# A nanobody interface with a helix-turn-helix protein

The target is a helix-turn-helix domain-containing protein from Hyphomonadaceae: MTLDQSVRQTVREEVQRILAELLPKQDNEYLTTQQVAELTGLSVSFFEVGRSMSAPNQPPHMKVGRRVLYKRADVEAWLEDRRRG

The starting binder is a nanobody (VHH) of 122 residues: QVQLVESGGGLVQAGGSLRLSCAASGSTGEIKSMGWYRQAPGKQRELVAVIQILGFTWYADSVEGRSTISSDNAKNTVYLQLSSLKPEDTAVYYCNANLLVDRRTGKLEEYWGQGTQVTVSS

Computed backbone of the complex, before any changes:
Amino acid sequence: MTLDQSVRQTVREEVQRILAELLPKQDNEYLTTQQVAELTGLSVSFFEVGRSMSAPNQPPHMKVGRRVLYKRADVEAWLEDRRRG
Amino acid sequence: QVQLVESGGGLVQAGGSLRLSCAASGSTGEIKSMGWYRQAPGKQRELVAVIQILGFTWYADSVEGRSTISSDNAKNTVYLQLSSLKPEDTAVYYCNANLLVDRRTGKLEEYWGQGTQVTVSS
């Protein structure tokens, strides 16, 4: 990937992020752990190990059969509450 | 290929301090987060501390108030300063890095170090 291609991709990502913040959100949108990792920039292991050890300061989740799901709104609220420094 | 190399482990007396370092090398691309996990014998691996490139930090309750995670982005290196060490901190400490591998999908992949032993003696 060239520098120009990297800059264009970064700008596209920022525009998409801004548009998502301006549009109405559905509180019932559900995410897998992989999708939460992609949304937050944190690793799948962060969420999986955090659940396994019942760590504090983790986003709420629900179990549906063998699957673990997160509400997008809960993850976004969790991120906002976790600002440090 | 990405390699993570931990350093700074060793034997320390209770109440002492250590600074762990983890350097990412190779085709590192864009690192989104790095962190430290630990595993004591007979226990499951647990989170210790994580730093995300945009400044989010997270600490386990067991190390809150006596640890600091920081990064040197120019060197693709993360540090964990642990103080007031307790025998309960004895474990193998593993570095984790989370890299963007596909900009079209936003897909991230994790990489792990081989671990460094920390032993806290009474």

The site centres on the target's G41–S43 loop and the following helix, which presents S45, F46, V49 and M53. The nanobody's S33, Q52 and N98 hydrogen-bond to the backbone in and beside this loop, and its Y37 and E110 bond to target S43. In CDR2, V50, F56 and W58 gather around target F46, while CDR3 residue L108 rests against target E38 and G41.

Numbering is sequential along each chain and follows no antibody scheme. All structures and binding changes are computed by a predictive model rather than measured. Each design modifies the best one so far, called the working design.

## CDR2 and the flanking loops

Mutant F56R/L108N has enhanced predicted binding. R56 leaves the target patch formed by L42, F46, W78 and R82 for the like-charged target R83, while binder W58 spreads across that patch. N108 adds hydrogen bonds to target Q34 and the backbone of A37. These gains may outweigh the charge repulsion, although neither replacement is tested alone. Both enter the working design.

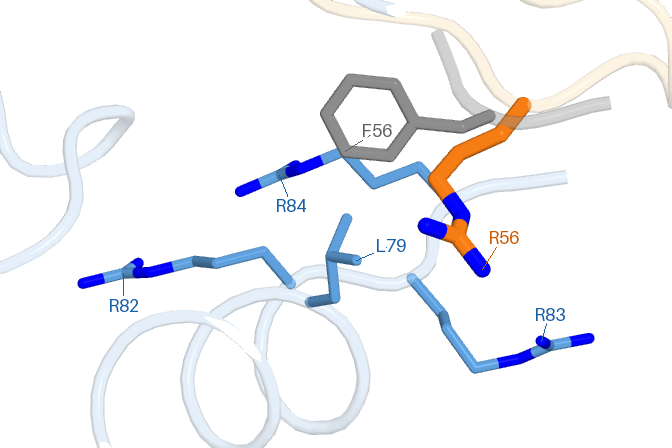
F56R near target L79, R82, R83 and R84, with the old binder laid onto the new pose; the old side chain is gray, the new one orange and target residues blue. Throughout, dashed lines are the polar contacts of just the one model drawn; the text counts only contacts that most of the models share.

The G29A/W58E/G106Y variant is predicted to lose much of its affinity, and no reliable complex emerges. Both glycines only graze the target, whereas W58 covers target L42, F46, W78 and R82. Placing a carboxylate on this largely nonpolar surface is a plausible cause.

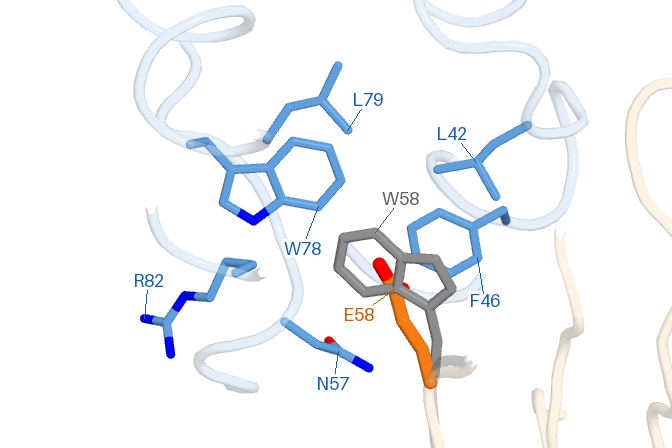
W58E, overlaid on the earlier pose, beside target L42, F46, W78 and R82.

S33R/N96T/R103N severely impairs modelled binding and leaves the nanobody's placement uncertain. In the working design, S33 bonds to the backbone of target G41, N96 brushes target S43, and R103 bonds to target Q9 and forms a salt bridge with E13. Crowding at position 33 or loss of the salt bridge could each contribute.

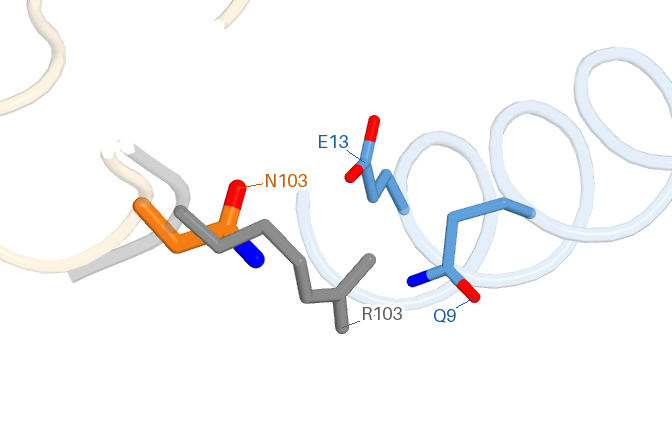
R103N, overlaid on the earlier pose, beside target Q9 and E13.

In mutant T57E/K107N/N108R, predicted binding is diminished. Positions 57 and 107 make little contact before or after, but R108 only skims target A37, E38 and G41, without the asparagine's hydrogen bonds. Binder K32 and S33 also lose hold of target G41, suggesting a disturbed fit around the loop.

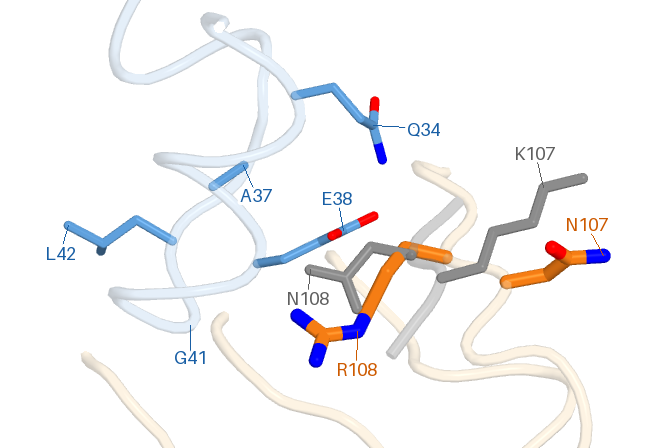
N108R and K107N beside target Q34, A37, E38 and G41.

## Around the target's G41 loop

The S33D/N108D variant is expected to lose affinity sharply, with no dependable bound structure. Binder S33 and N108 bond to the target backbone at G41 and A37, respectively. An aspartate side chain cannot donate a hydrogen bond to a carbonyl, and at position 108 it may also repel target E38.

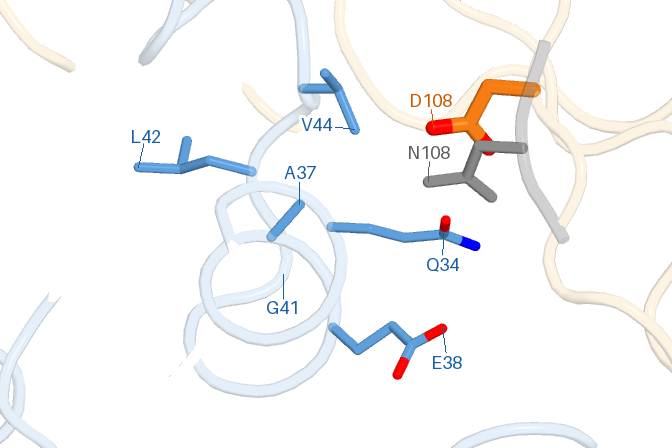
N108D beside target Q34, A37, E38 and L42.

I31F/S33L/G55N greatly weakens predicted binding, and the model cannot settle on a complex. Beforehand, I31 lies against target L3 and G55 has no steady partner. All three replacements add bulk, and L33 also lacks the hydroxyl available for bonding to target G41, which may be the greater cost.

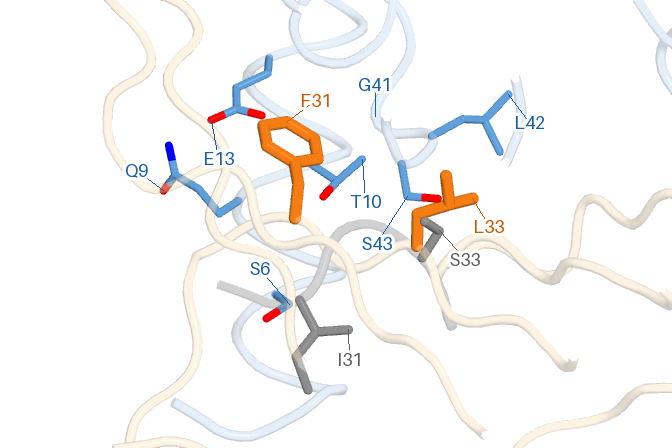
S33L and I31F, overlaid on the earlier pose, with target S6, Q9, G41 and L42.

Mutant Q52M/N98W shows much diminished binding in the model, with no trustworthy pose. Both original amides bond to the target backbone, Q52 at T40 and N98 at G41 and L42. Methionine cannot reproduce that bonding, and tryptophan is probably too large to fit against the loop.

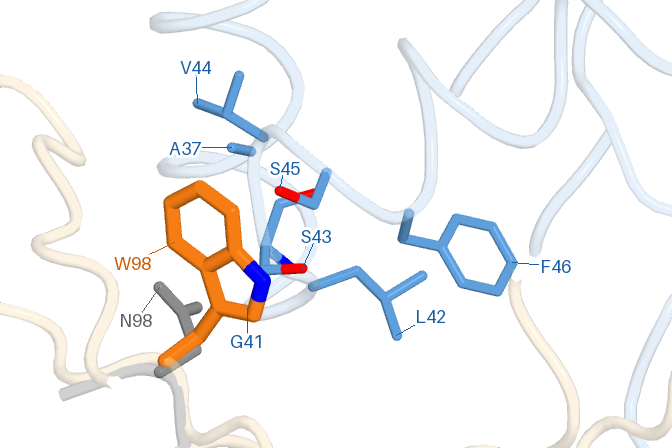
N98W, overlaid on the earlier pose, beside target G41, L42 and S43.

The G29M/L100G variant is predicted to bind far more weakly and has no well-defined placement. Its parent's contacts do not explain this, since G29 only brushes target M1 and S6, and L100 target E13. Removing one glycine and adding another might alter the nanobody's own loop conformations.

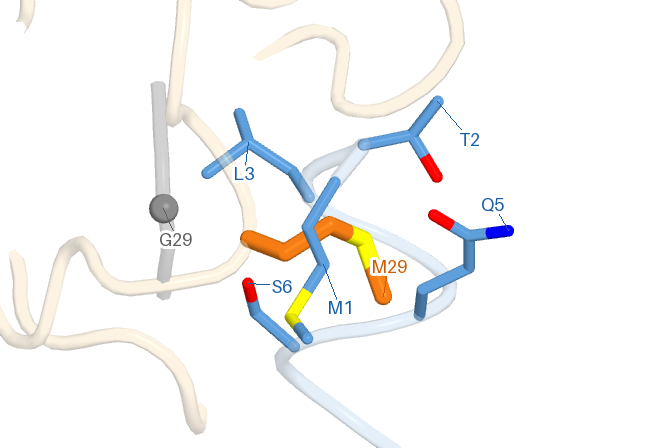
G29M, overlaid on the earlier pose, beside target M1, L3 and S6.

E30I/S33F strongly impairs computed binding, leaving no credible complex. E30 touches target S6 and lies near the like-charged E13, so isoleucine could relieve some repulsion. Any such benefit is outweighed, perhaps because a phenyl ring cannot occupy the serine's place beside target G41.

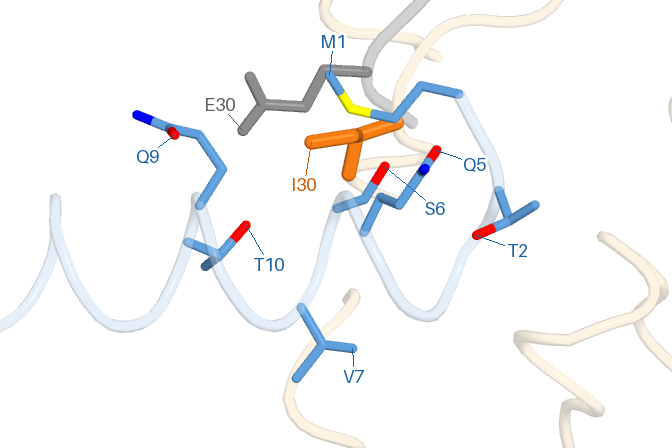
E30I, overlaid on the earlier pose, beside target Q5, S6 and Q9.

For mutant Q52D/N98A, predicted binding is enhanced. Both positions give up their hydrogen bonds to the target backbone: D52 only grazes target L42, and A98 sits against target L42 and S43. Elsewhere, binder S33 gains contact with target L42, Y37 with target F46, and Q44 bonds to target S52, while R56 no longer crowds the charge of target R83. Shorter side chains may let the whole surface seat better. Both replacements are carried forward.

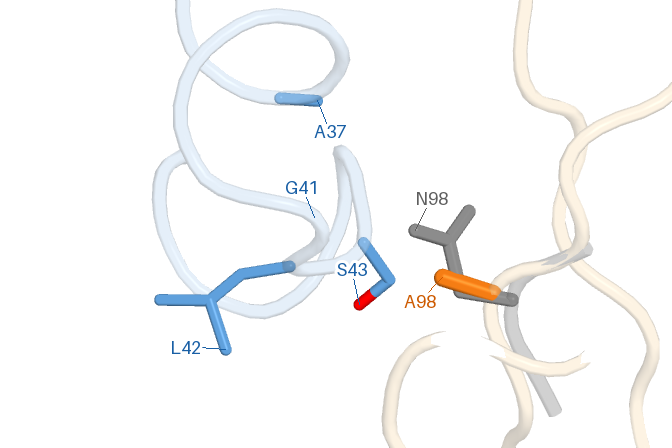
N98A beside target A37, G41, L42 and S43.

## The target's F46 and W78 patch

The R56K/N108S variant is expected to lose affinity. R56 now rests on target L79 and R82, whereas lysine makes only glancing contact with target R82 and R83. N108 bonds to target Q34, A37, E38 and L42, but serine retains just the main-chain bond to Q34. Binder A98 also loses target L42, so several parts of the interface appear to loosen.

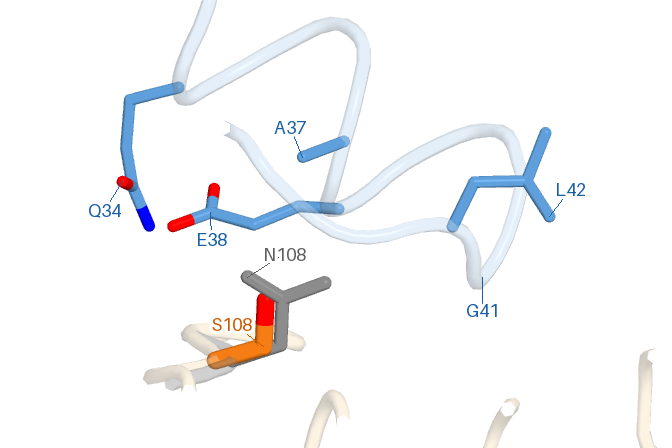
N108S beside target Q34, A37, E38 and L42.

K32H/W58L sharply reduces modelled binding, and no reliable pose is found. K32 lies against target G41, and W58 spans target L42, F46, N57 and W78. Leucine is hydrophobic but probably too small to cover the same area, though the histidine may share responsibility.

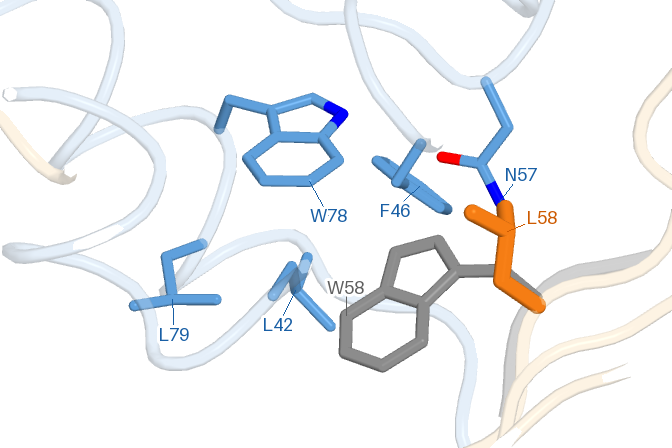
W58L, overlaid on the earlier pose, beside target L42, F46, N57 and W78.

Mutant V50I/R56L/G106K has diminished predicted binding. I50 keeps the contact with target F46, and K106, like the glycine, only brushes target E38 despite its complementary charge. L56 trades target L79 and R82 for R83. Binder S33 and Y37 lose their packing against target L42 and F46, respectively, which suggests poorer seating.

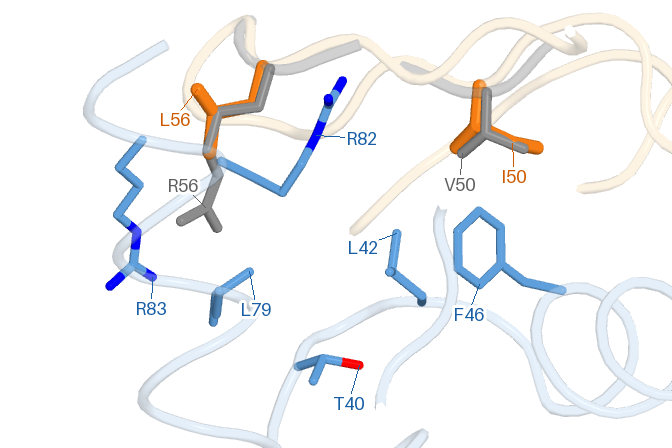
R56L and V50I with target F46, L79, R82 and R83.

The R56W/T57R/R103E variant is predicted to gain affinity. W56 covers target L42, F46, W78 and R82. Binder W58 relinquishes target L42 and W78 to meet A55 and bond to the backbone of P56 and N57, while Y37 loses its packing on target F46. Positions 57 and 103 have no steady contact immediately before or after this change, so the division of the surface between two tryptophans is the likeliest explanation, though it is not isolated. All three replacements join the working design.

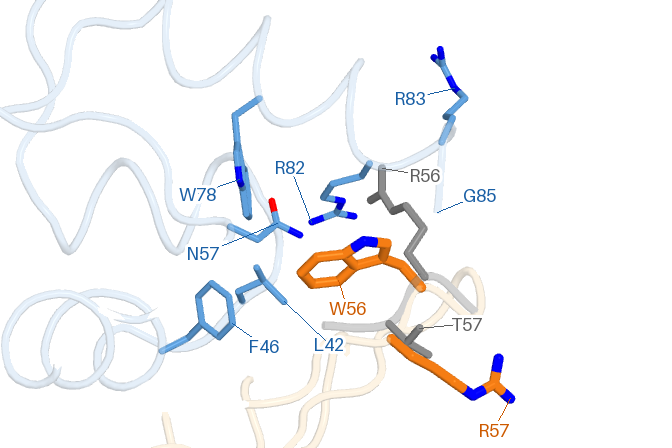
R56W and T57R with target L42, F46, W78 and R82.

W56F/K107D/N108L greatly impairs predicted binding, although it restores two starting residues. F56 now meets target R83 instead of the nonpolar patch, and W58 returns to target L42, losing its backbone hydrogen bonds. D107 brings a negative charge near target E38, and of the hydrogen bonds at position 108, leucine keeps only the main-chain one to target Q34. Each change could contribute.

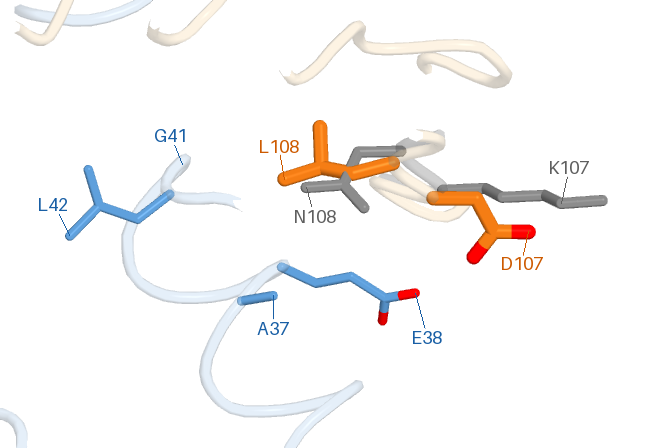
N108L and K107D beside target A37, E38 and G41, with the old binder laid onto the new pose.

In mutant W58S/K107W, computed binding is heavily diminished and the complex is ill defined. K107 has only marginal contact with target E38, while W58 engages target F46 and the A55–N57 loop. Serine probably cannot bridge those surfaces, consistent with the other designs that remove this tryptophan.

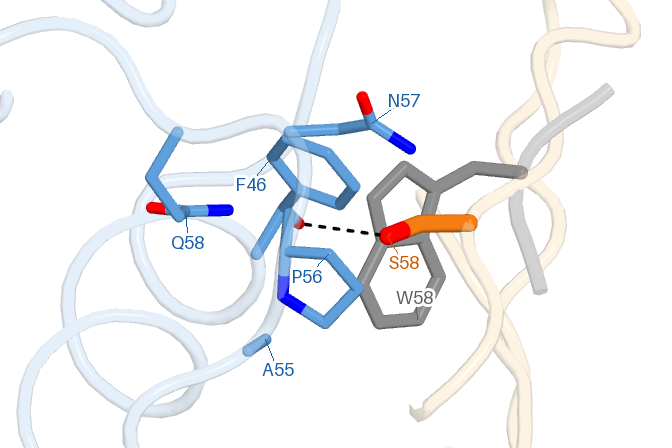
W58S beside target F46, A55, P56 and N57.

## CDR3 along target Q34 to S45

The A98S/N108T variant is expected to keep roughly the affinity of the working design, which remains unchanged. S98 retains target S43 but loses L42, and binder E110 stops packing against target S43. T108 preserves the main-chain bond to target Q34 and contact with E38. The asparagine's fuller network therefore seems dispensable, at least in this pairing.

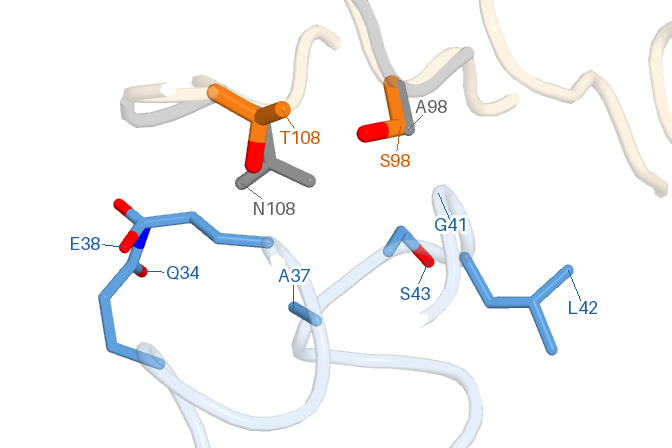
N108T and A98S with target Q34, E38, L42 and S43.

K32V/K107N/E110H severely weakens modelled binding, with no convincing pose. E110 bonds to both the side chain and backbone of target S45, near a helix start where a carboxylate is generally well suited. Histidine is unlikely to replace it, and valine may not reach target G41 as K32 does. K107 has little contact to lose.

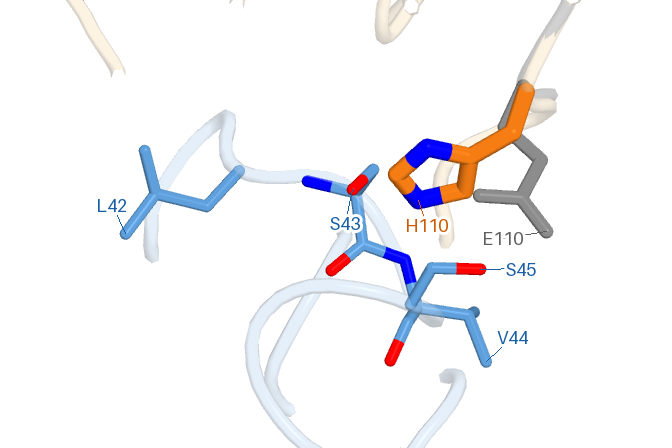
E110H, overlaid on the earlier pose, beside target S43, V44 and S45.

Mutant S33Q/N96L/E110N shows greatly diminished predicted binding and cannot be placed with confidence. The original residues hydrogen-bond to target G41, S43 and S45, respectively. Changing them together probably dismantles the polar contacts along this stretch, but their separate contributions cannot be resolved.

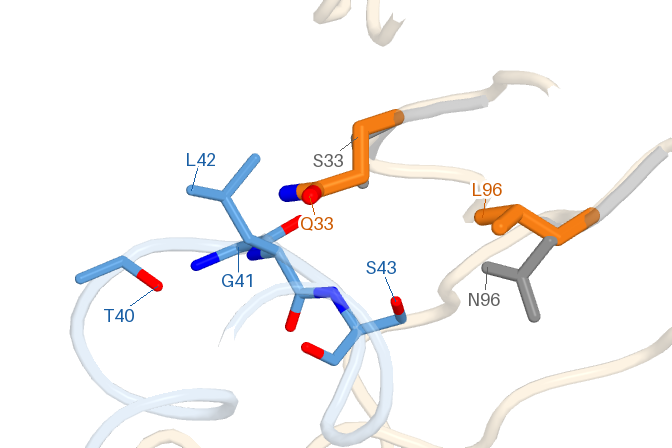
S33Q and N96L, overlaid on the earlier pose, beside target G41, L42 and S43.

## The interface as a whole

The best design carries Q52D/F56W/T57R/N98A/R103E/L108N and is predicted to bind far better than the starting nanobody, through a confidently modelled interface.

Its sequence is: QVQLVESGGGLVQAGGSLRLSCAASGSTGEIKSMGWYRQAPGKQRELVAVIDILGWRWYADSVEGRSTISSDNAKNTVYLQLSSLKPEDTAVYYCNAALLVDERTGKNEEYWGQGTQVTVSS

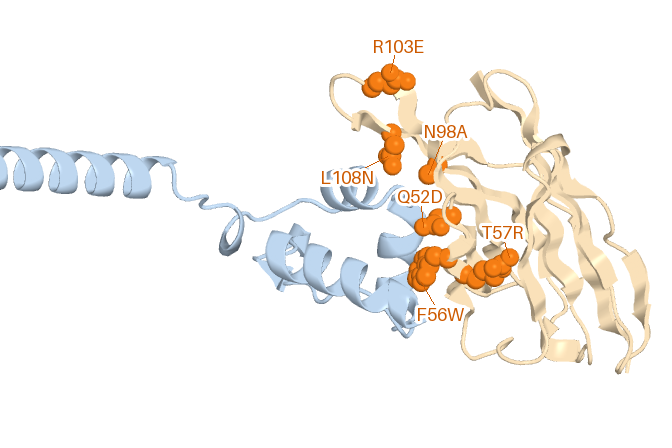
The final complex, with the target pale blue, the binder pale orange and side chains that differ from the start as orange spheres.

The predictions favor broad aromatic coverage around target F46. Tryptophan at binder position 56 covers the patch extending to target L42, W78 and R82, while tryptophan at 58 links target F46 to the P56–N57 backbone. Binder Y37, L47 and V50 support this face, and D52 forms a salt bridge with target R82 in the final model.

Along the target's G41–S45 stretch, they favor compact or hydrogen-bonding side chains: serine at binder position 33, a small residue such as alanine at 98, asparagine at 96 and glutamate at 110, with K32 retained beside target G41. Position 108 appears to suit a neutral polar residue facing target Q34 and E38, either asparagine or, alongside S98, threonine.

The predictions disfavor replacing W58 or E110, adding bulk or charge at 33, placing a large ring at 98, and bringing acidic residues close to target E38. Because every design combines replacements, these preferences are inferences, strongest at positions 33 and 58, where varied replacements consistently accompany large predicted losses.